An acidic patch beside a short loop with exposed backbone poses a double problem for a binder, which has to complement the charges while replacing the hydrogen bonds that the backbone would otherwise make with water. Here a nanobody faced such a site on a bacterial DUF4258 domain-containing protein. Nothing was measured: every structure was predicted, and every statement about binding was inferred from those models.

Target sequence: MELPDQQAFIDRKARENIEHPDGTQMDGSRHAITEMIQDQLTRSEVETALADCEIIEDYPTTHRSLPDCLVLGRLPNTQPLHAVAAIDEARDRIFVVTIYRPSPKRWEHDWRTRKSLLS

Starting nanobody: QVQLQESGGGLVQPGGSLRLSCAASGFTSNVRQMSWVRQAPGEGREWVSSIIPRIGKIYYADSVKGRFTIARDNVKNTLYLLMDSLKSDDTAVYYCARGLFGLGVISWGQGTQVTVSS

Co-folded model of the target and the binder:
């Protein structure tokens, strides 16, 4: 699945999940749920951010059973959110592997460019 | 590049009403989240309300629910904030903000002053 198709898949499933939040469109790991609680993020805020997000890094399947990608979204309060989303074509769903608030120590002000340790 | 210009601020008595406008010019496609954020004197920025066109959802901060209404006009490319039952705590500079899909940044307006004083 090429990058434009991956973005379209995520857009579709996340939007469908807002309309039908029963876990069949989007599900999350126990780790991602724990991170949401620790960061005081509601399910609704995260689902909103993922329904209007943008793939910023593509992770090939070289070391994963499913293709996954890093997405940048915005919480309703405009704050940035990062998530690692696995694309599960066989189950026709997104699986959220991890969720976090990006740190300005690691990310430029656009929240999509990694800060370089050497340059 | 999008440029945002707020207007409609002013001095009102408690219980009064105002309508803020935010006109956008320049690049106006790929509209993402559109938001109102305010900053009171000596305070950090406080999020007020957002509208997310892609999913048709509207959100309000608890402090303004039931009193403020966010709306937009796609033809005029304008965002509105209708403020009713204003309180002294609503005194702030109000900014509109717009995220552009594909750019990763939020554009901000210059702000409009709202003062609620008896």
């Amino acid at each position: 699945m090429e990058l434009p198709d991956q973005q379209a898949f995520i857009d579709r499933k996340a939007r469908e999940n807002i309309e039908h939040p029963d876990g069949t469109q989007m599900d999350g790991s126990r780790h991602a749920i724990t991170e949401m609680i620790q960061d005081q993020l509601t399910r609704s805020e995260v689902e909103t951010a993922l329904a209007d997000c943008e793939i910023i890094e593509d992770y090939p399947t070289t070391h994963r059973s499913l293709p996954d990608c890093l997405v940048l979204g915005r919480l309703p309060n405009t704050q940035p959110l990062h998530a690692v989303a696995a694309i599960d074509e066989a189950r026709d769903r997104i699986f959220v592997v991890t969720i976090y608030r990006p740190s300005p120590k690691r990310w430029e002000h656009d929240w999509r460019t990694r800060k370089s340790l050497l340059s | 590049q999008v440029q945002l210009q707020e207007s409609g601020g002013g001095l009102v008595q408690p219980g009064g009403s105002l309508r803020l406008s935010c006109a956008a010019s320049g690049f106006t496609s790929n509209v993402r989240q559109m938001s109102w954020v305010r900053q009171a004197p000596g305070e950090g920025r406080e999020w007020v309300s957002s509208i997310i066109p892609r999913i048709g959802k509207i959100y309000y901060a608890d402090s303004v629910k039931g009193r403020f209404t966010i709306a937009r006009d796609n033809v005029k490319n304008t965002l509105y904030l209708l403020m009713d039952s204003l309180k002294s705590d609503d005194t702030a500079v109000y900014y509109c903000a717009r995220g552009l899909f594909g750019l990763g940044v939020i554009s901000w307006g210059q702000g409009t002053q709202v003062t609620v004083s008896s």

Numbering runs sequentially along each chain, without an antibody scheme. Initially, the binder's R32 and R54 formed salt bridges with target D52, while its Q33, W47 and S50 hydrogen-bonded to the backbone of target P76. CDR3 lay against the target's strand residues E54 and R74. Each design was made from the current lead, at first the starting nanobody, and compared with it.

The first design was S35T/R54G/I55L. Framework S35 grazed target P76 and T78. In CDR2, R54 paired with target D11 and D52, and I55 rested on the target's helical R15, I18, T48 and A51. Predicted affinity fell sharply, and no reliable pose emerged. Losing the salt bridges was a plausible cause, though the mutations were not separated.

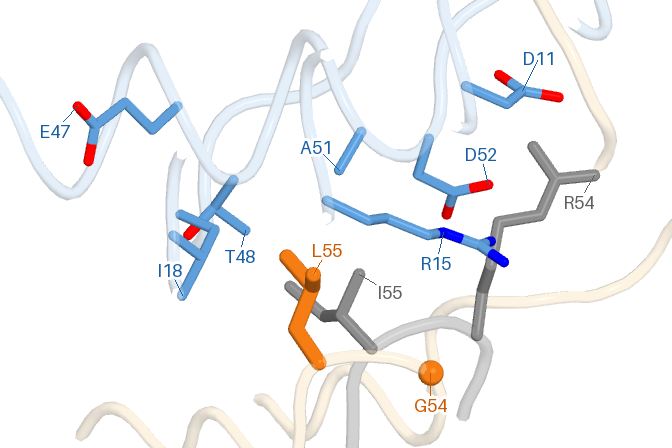
I55L and R54G near target D11, R15, T48 and D52, with old side chains gray, new ones orange and target residues blue. Throughout, dashed lines are the polar contacts of just the one model drawn; the text goes by what most predictions agree on, which may be fewer bonds.

F101Y added a hydroxyl to a CDR3 ring that lay against target E54. Computed binding was essentially unchanged, and the mutation was not kept. The tyrosine retained that contact and hydrogen-bonded to target D52, while binder R32 gained a salt bridge to target E54. These gains may only have repaid the cost of stripping water from polar groups.

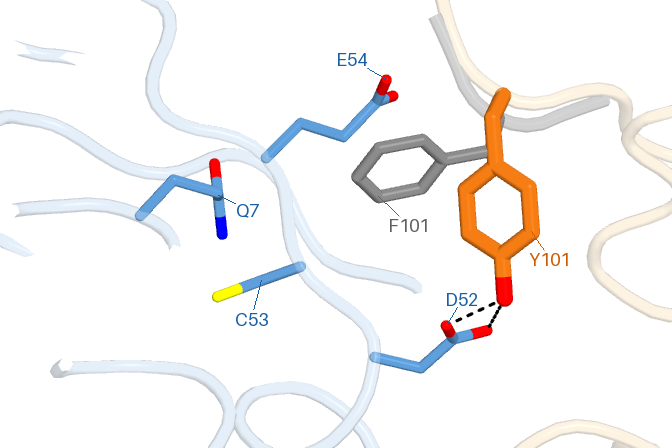
F101Y beside target Q7, D52, C53 and E54.

R32Y/K57F/Y59Q altered CDR1 and CDR2. R32 had paired with target D52, K57 had brushed target I18, and Y59 had hydrogen-bonded to target T48 and leaned on P76. The combination was predicted to destabilize the complex severely. The nanobody could not be placed with confidence, possibly because a charge pair and an aromatic contact were removed together.

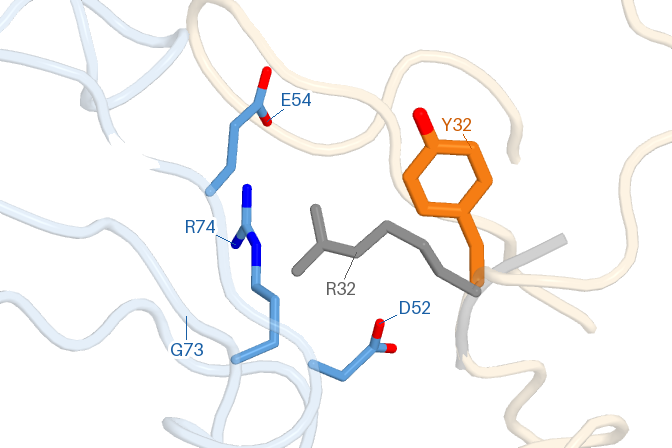
R32Y overlaid on the earlier pose, near target D52, E54 and R74.

S35N changed only the framework serine at the fringe of target P76 and T78. Computed binding went far down, with no dependable pose. Such faint contacts did not explain the loss, although asparagine may have been too large for this usually buried position.

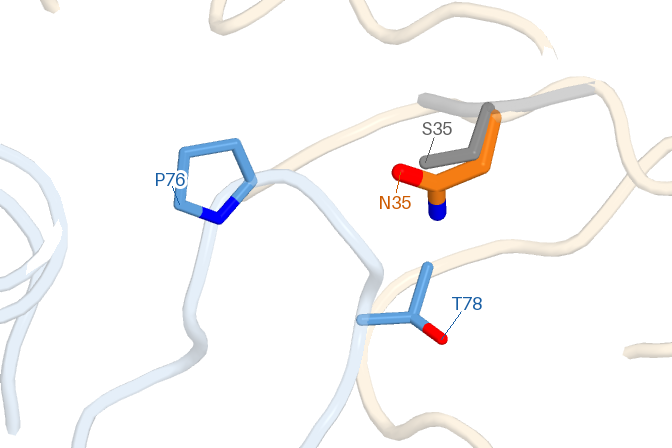
S35N overlaid on the earlier pose, near target P76 and T78.

F101S replaced the CDR3 ring on target E54 with a small polar side chain. Predicted affinity rose substantially, and this design became the current lead. Serine made no lasting contact itself, but binder R32 gained a salt bridge to target E54, and binder L103 gained packing against target C53 and a backbone hydrogen bond to E54. Removing the ring apparently let its neighbours settle differently.

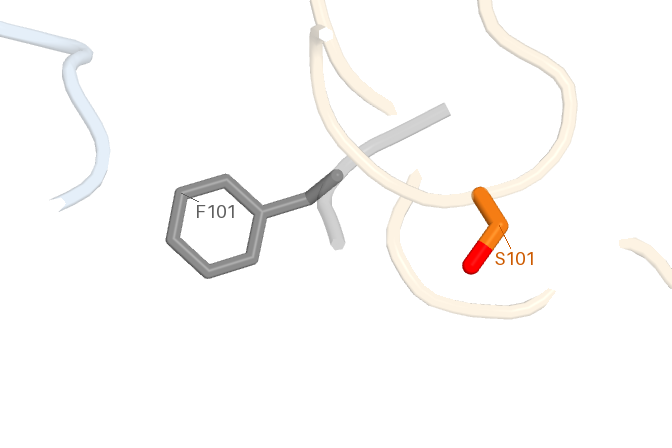
F101S, with the old binder overlaid on the new pose and no target residue close enough to draw.

V105N put an amide where a CDR3 valine had rested on target D110. Predicted affinity decreased greatly. The asparagine only skimmed target R74, and binder R32 lost its bridge to target E54, suggesting that valine had helped position more than its own loop.

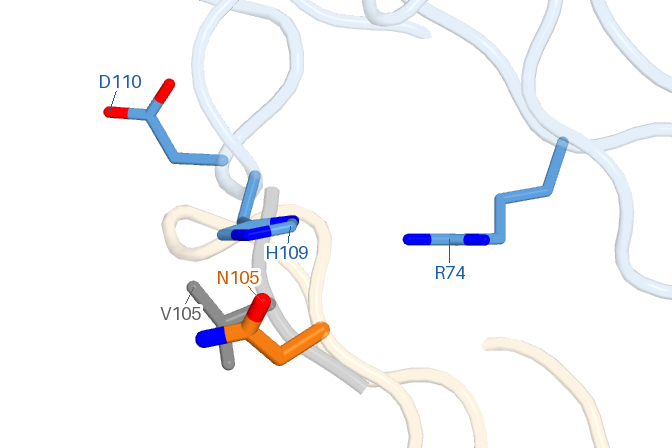
V105N near target R74, H109 and D110.

G102L gave a side chain to a CDR3 glycine that lightly touched target E54. Computed binding went down steeply, leaving no trustworthy pose. The loop may have needed glycine's small size or its unusual backbone angles.

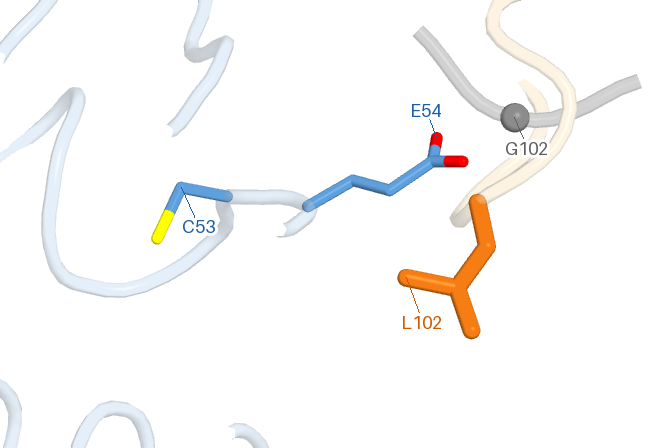
G102L beside target C53 and E54.

K57V/G102L/L103T combined that mutation with two others. K57 and G102 had only marginal contacts, whereas L103 nestled among target C53, E54, L72 and R74. Predicted affinity again fell far below the current lead's, and the pose was uncertain. Since G102L alone had done likewise, little could be learned about its companions.

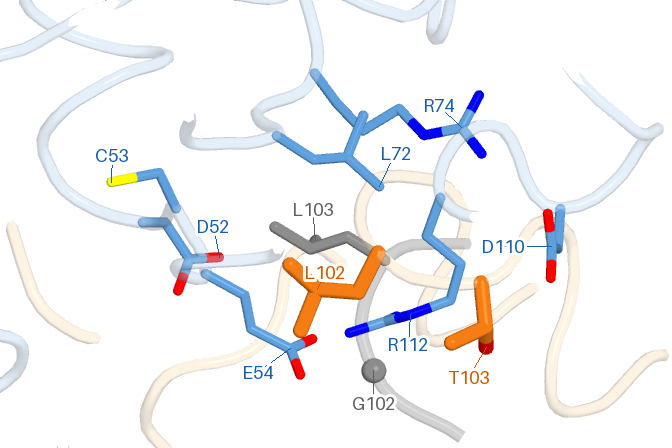
L103T and G102L near target C53, E54, L72 and R74.

R32N removed the CDR1 charge that bridged target D52 and E54. This was predicted to destabilize the complex greatly. No convincing pose remained, probably because a short, neutral amide could neither span the two carboxylates nor offset their charge.

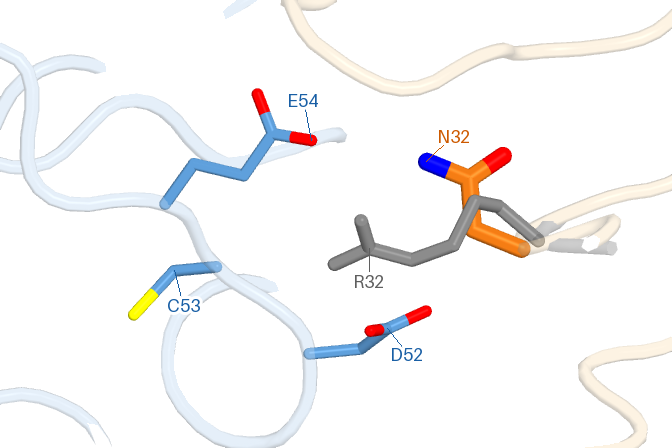
R32N overlaid on the earlier pose, beside target D52, C53 and E54.

Next came S35Q/S50V/G104W. S35 sat at the edge of target T78, S50 in CDR2 hydrogen-bonded to the backbone of target P76, and G104 in CDR3 bonded through its own backbone to target R74. Predicted affinity decreased sharply, without a credible pose. The lost hydroxyl or the added bulk could have been responsible.

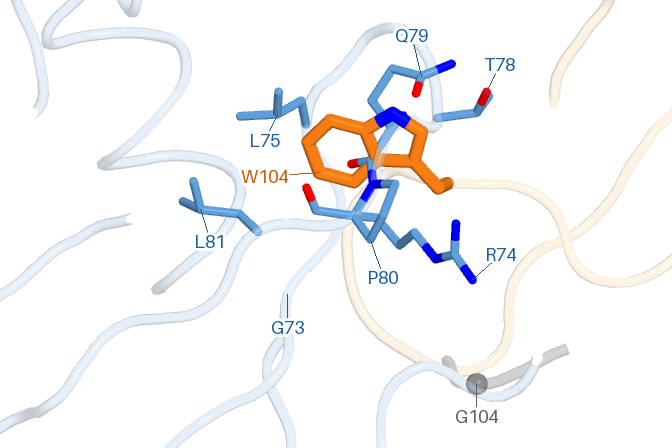
G104W overlaid on the earlier pose, near target R74, L75, T78 and P80.

R32K kept the positive charge facing target D52 and E54 but changed its shape. Computed binding went down markedly. Lysine paired with target D52 alone, and CDR2 contacts rearranged. Charge thus seemed insufficient, with arginine's broad guanidinium group better able to engage several partners.

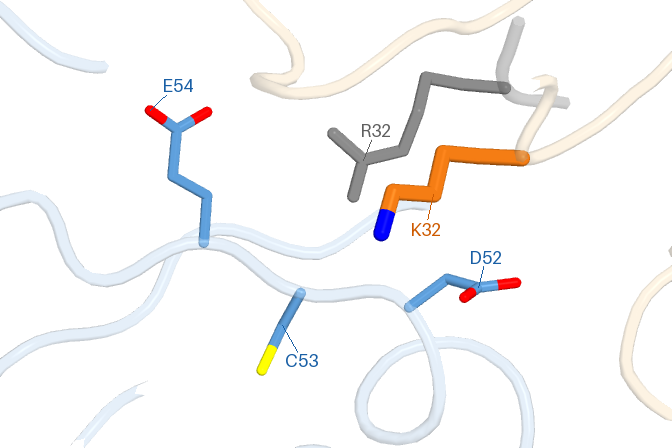
R32K beside target D52, C53 and E54.

G104F placed a ring on the glycine whose backbone bonded to target R74. The fall in predicted affinity was large. The model gave no secure placement, perhaps because the ring kept CDR3 from lying close to the target strand.

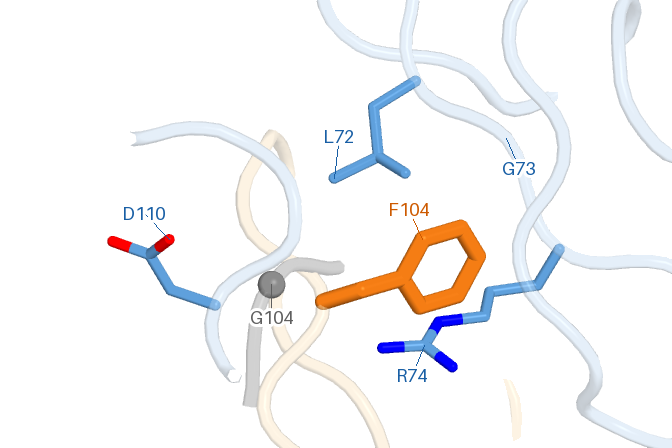
G104F overlaid on the earlier pose, near target L72, R74 and D110.

G104Y tried a more polar ring at the same contact with target R74. It too was predicted to destabilize the complex strongly. Tyrosine touched target L72, P80 and W111 and hydrogen-bonded to R74, but the pose shifted. Binder R32 lost target E54 and approached the like-charged target R74, so the local gains probably came at the expense of the wider fit.

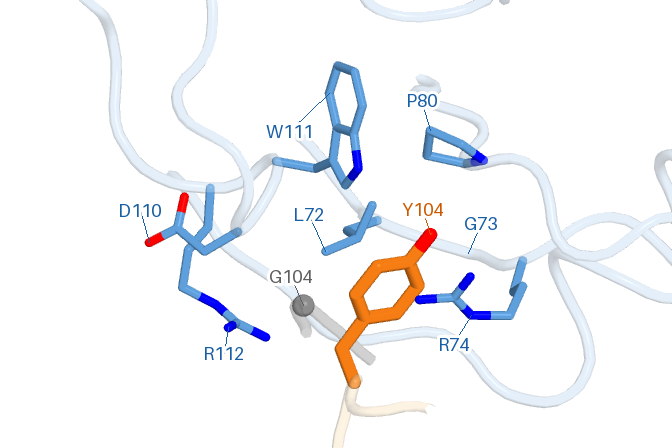
G104Y among target L72, R74, P80 and W111.

L103Y enlarged the CDR3 leucine lodged among target C53, E54, L72 and R74. Predicted affinity fell steeply. Tyrosine merely grazed target E54, and the residue's backbone hydrogen bonds disappeared, although binder G102 gained one. The rigid ring presumably did not fit where leucine had.

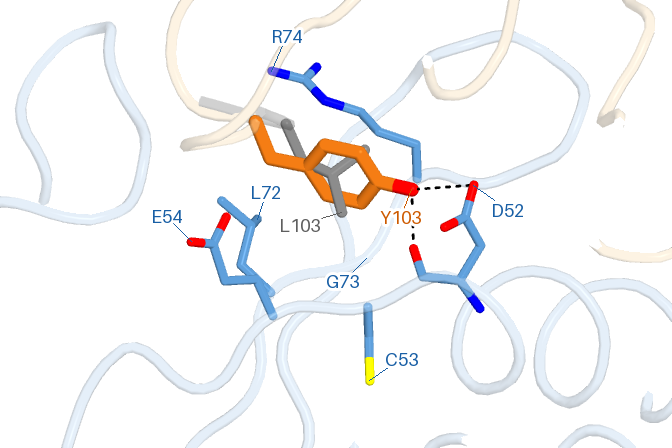
L103Y near target C53, E54, L72 and R74.

R54W replaced the CDR2 arginine that paired with target D52 while sitting near the positive target R15. Computed binding went down heavily, and no firm pose was found. The salt bridge likely mattered more than any relief from repulsion, though tryptophan's bulk may also have interfered.

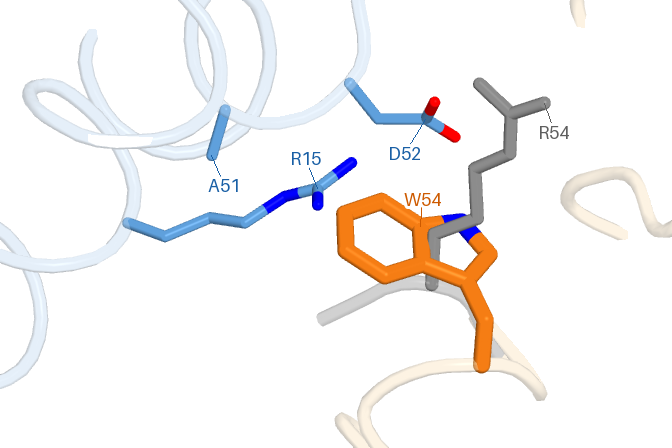
R54W overlaid on the earlier pose, near target R15, A51 and D52.

I52Y/I58T/S101F changed two CDR2 residues and restored the original CDR3 phenylalanine. Binder I52 had rested against target D52, while I58 and S101 had no persistent contacts. Predicted affinity increased, making this the current lead. Y52 lay against target T48, D52 and P76 and hydrogen-bonded to the backbone of target R74 and L75. T58 made no steady contact, and F101 returned to target E54 as binder L103 withdrew. Tyrosine's reach to the backbone was the likeliest explanation, but no design isolated it.

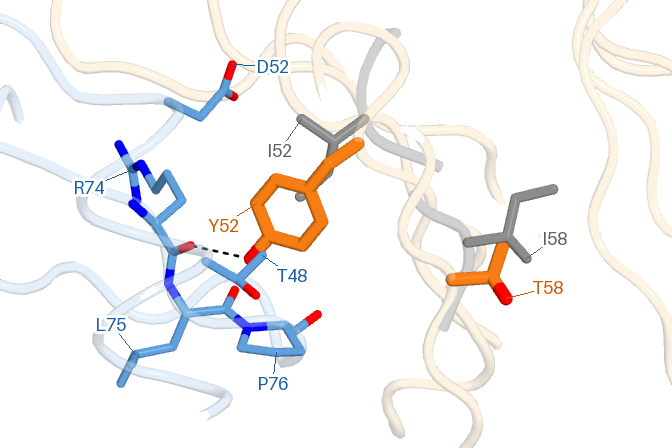
I52Y and I58T with target T48, D52, R74, L75 and P76.

Y59T/L103R/I106Y followed. Y59 had hydrogen-bonded to target S44 and T48, L103 now only skirted target D110 and R112, and I106 leaned on target R74. There was a large decrease in predicted affinity, and the pose was unresolved. Threonine may have been too short to reach the helix, though either CDR3 mutation could have contributed.

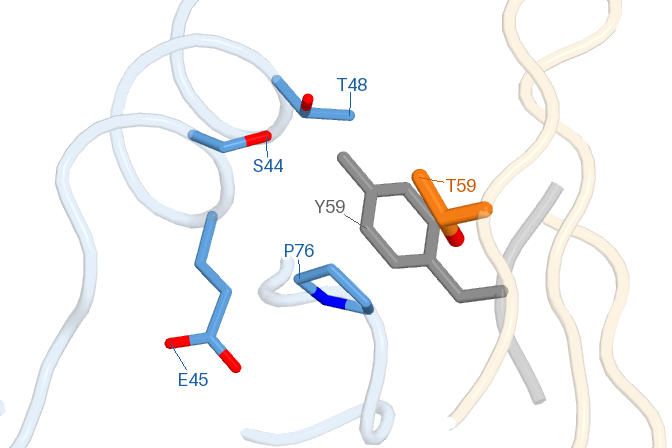
Y59T near target S44, E45, T48 and P76.

G104K introduced a flexible, positive side chain where the binder's backbone bonded to target R74. Computed binding went down. The hydrogen bond vanished, and lysine made only glancing contact with target D110, again suggesting that close backbone approach mattered here.

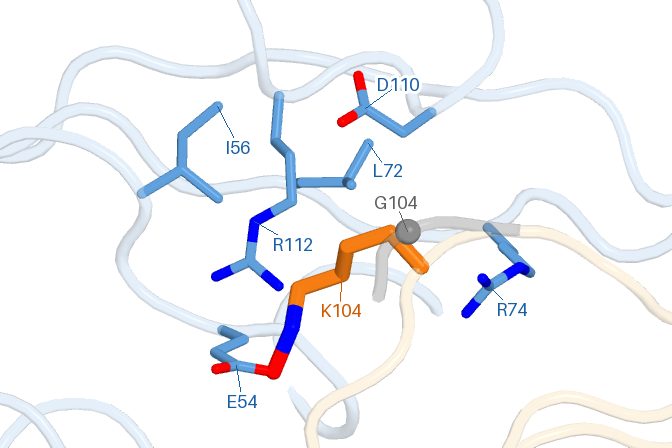
G104K near target E54, R74, D110 and R112.

The best design overall came from I52Y/I58T/S101F, with predicted affinity far above the start and a confidently modelled interface. Because S101F reversed F101S, it differed from the starting nanobody only by I52Y/I58T.

Final nanobody: QVQLQESGGGLVQPGGSLRLSCAASGFTSNVRQMSWVRQAPGEGREWVSSIYPRIGKTYYADSVKGRFTIARDNVKNTLYLLMDSLKSDDTAVYYCARGLFGLGVISWGQGTQVTVSS

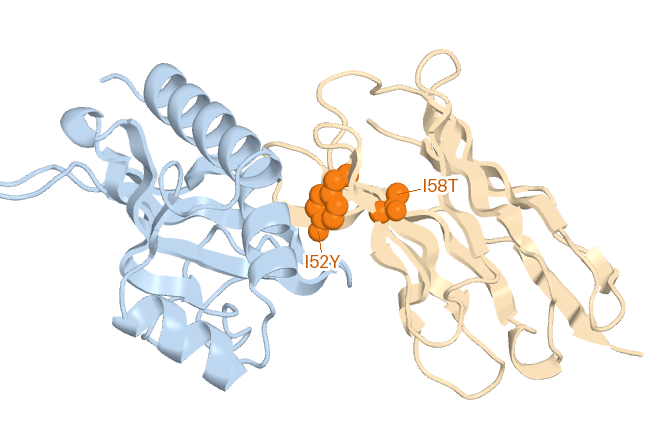
The final complex, with the target pale blue, the binder pale orange and the I52Y and I58T side chains as orange spheres.

For this target, the predictions favored arginines at binder positions 32 and 54, converging on target D52. They also favored hydrogen-bonding side chains along the target backbone from R74 to P76: the binder's Q33, W47 and S50, none tested alone, and probably tyrosine at 52. Binder I55 and Y59 covered the helical surface with aliphatic and aromatic packing, while V105 and I106 supplied nonpolar contacts in CDR3. Position 101 was less settled, since serine beat phenylalanine in the starting background but the best design carried the ring.

The models argued against replacing either arginine, even with lysine at 32, and against enlarging binder S35, putting tyrosine at 103 or putting asparagine at 105. At 102 and 104, they preferred glycine to every larger residue tried, even one that made new contacts of its own.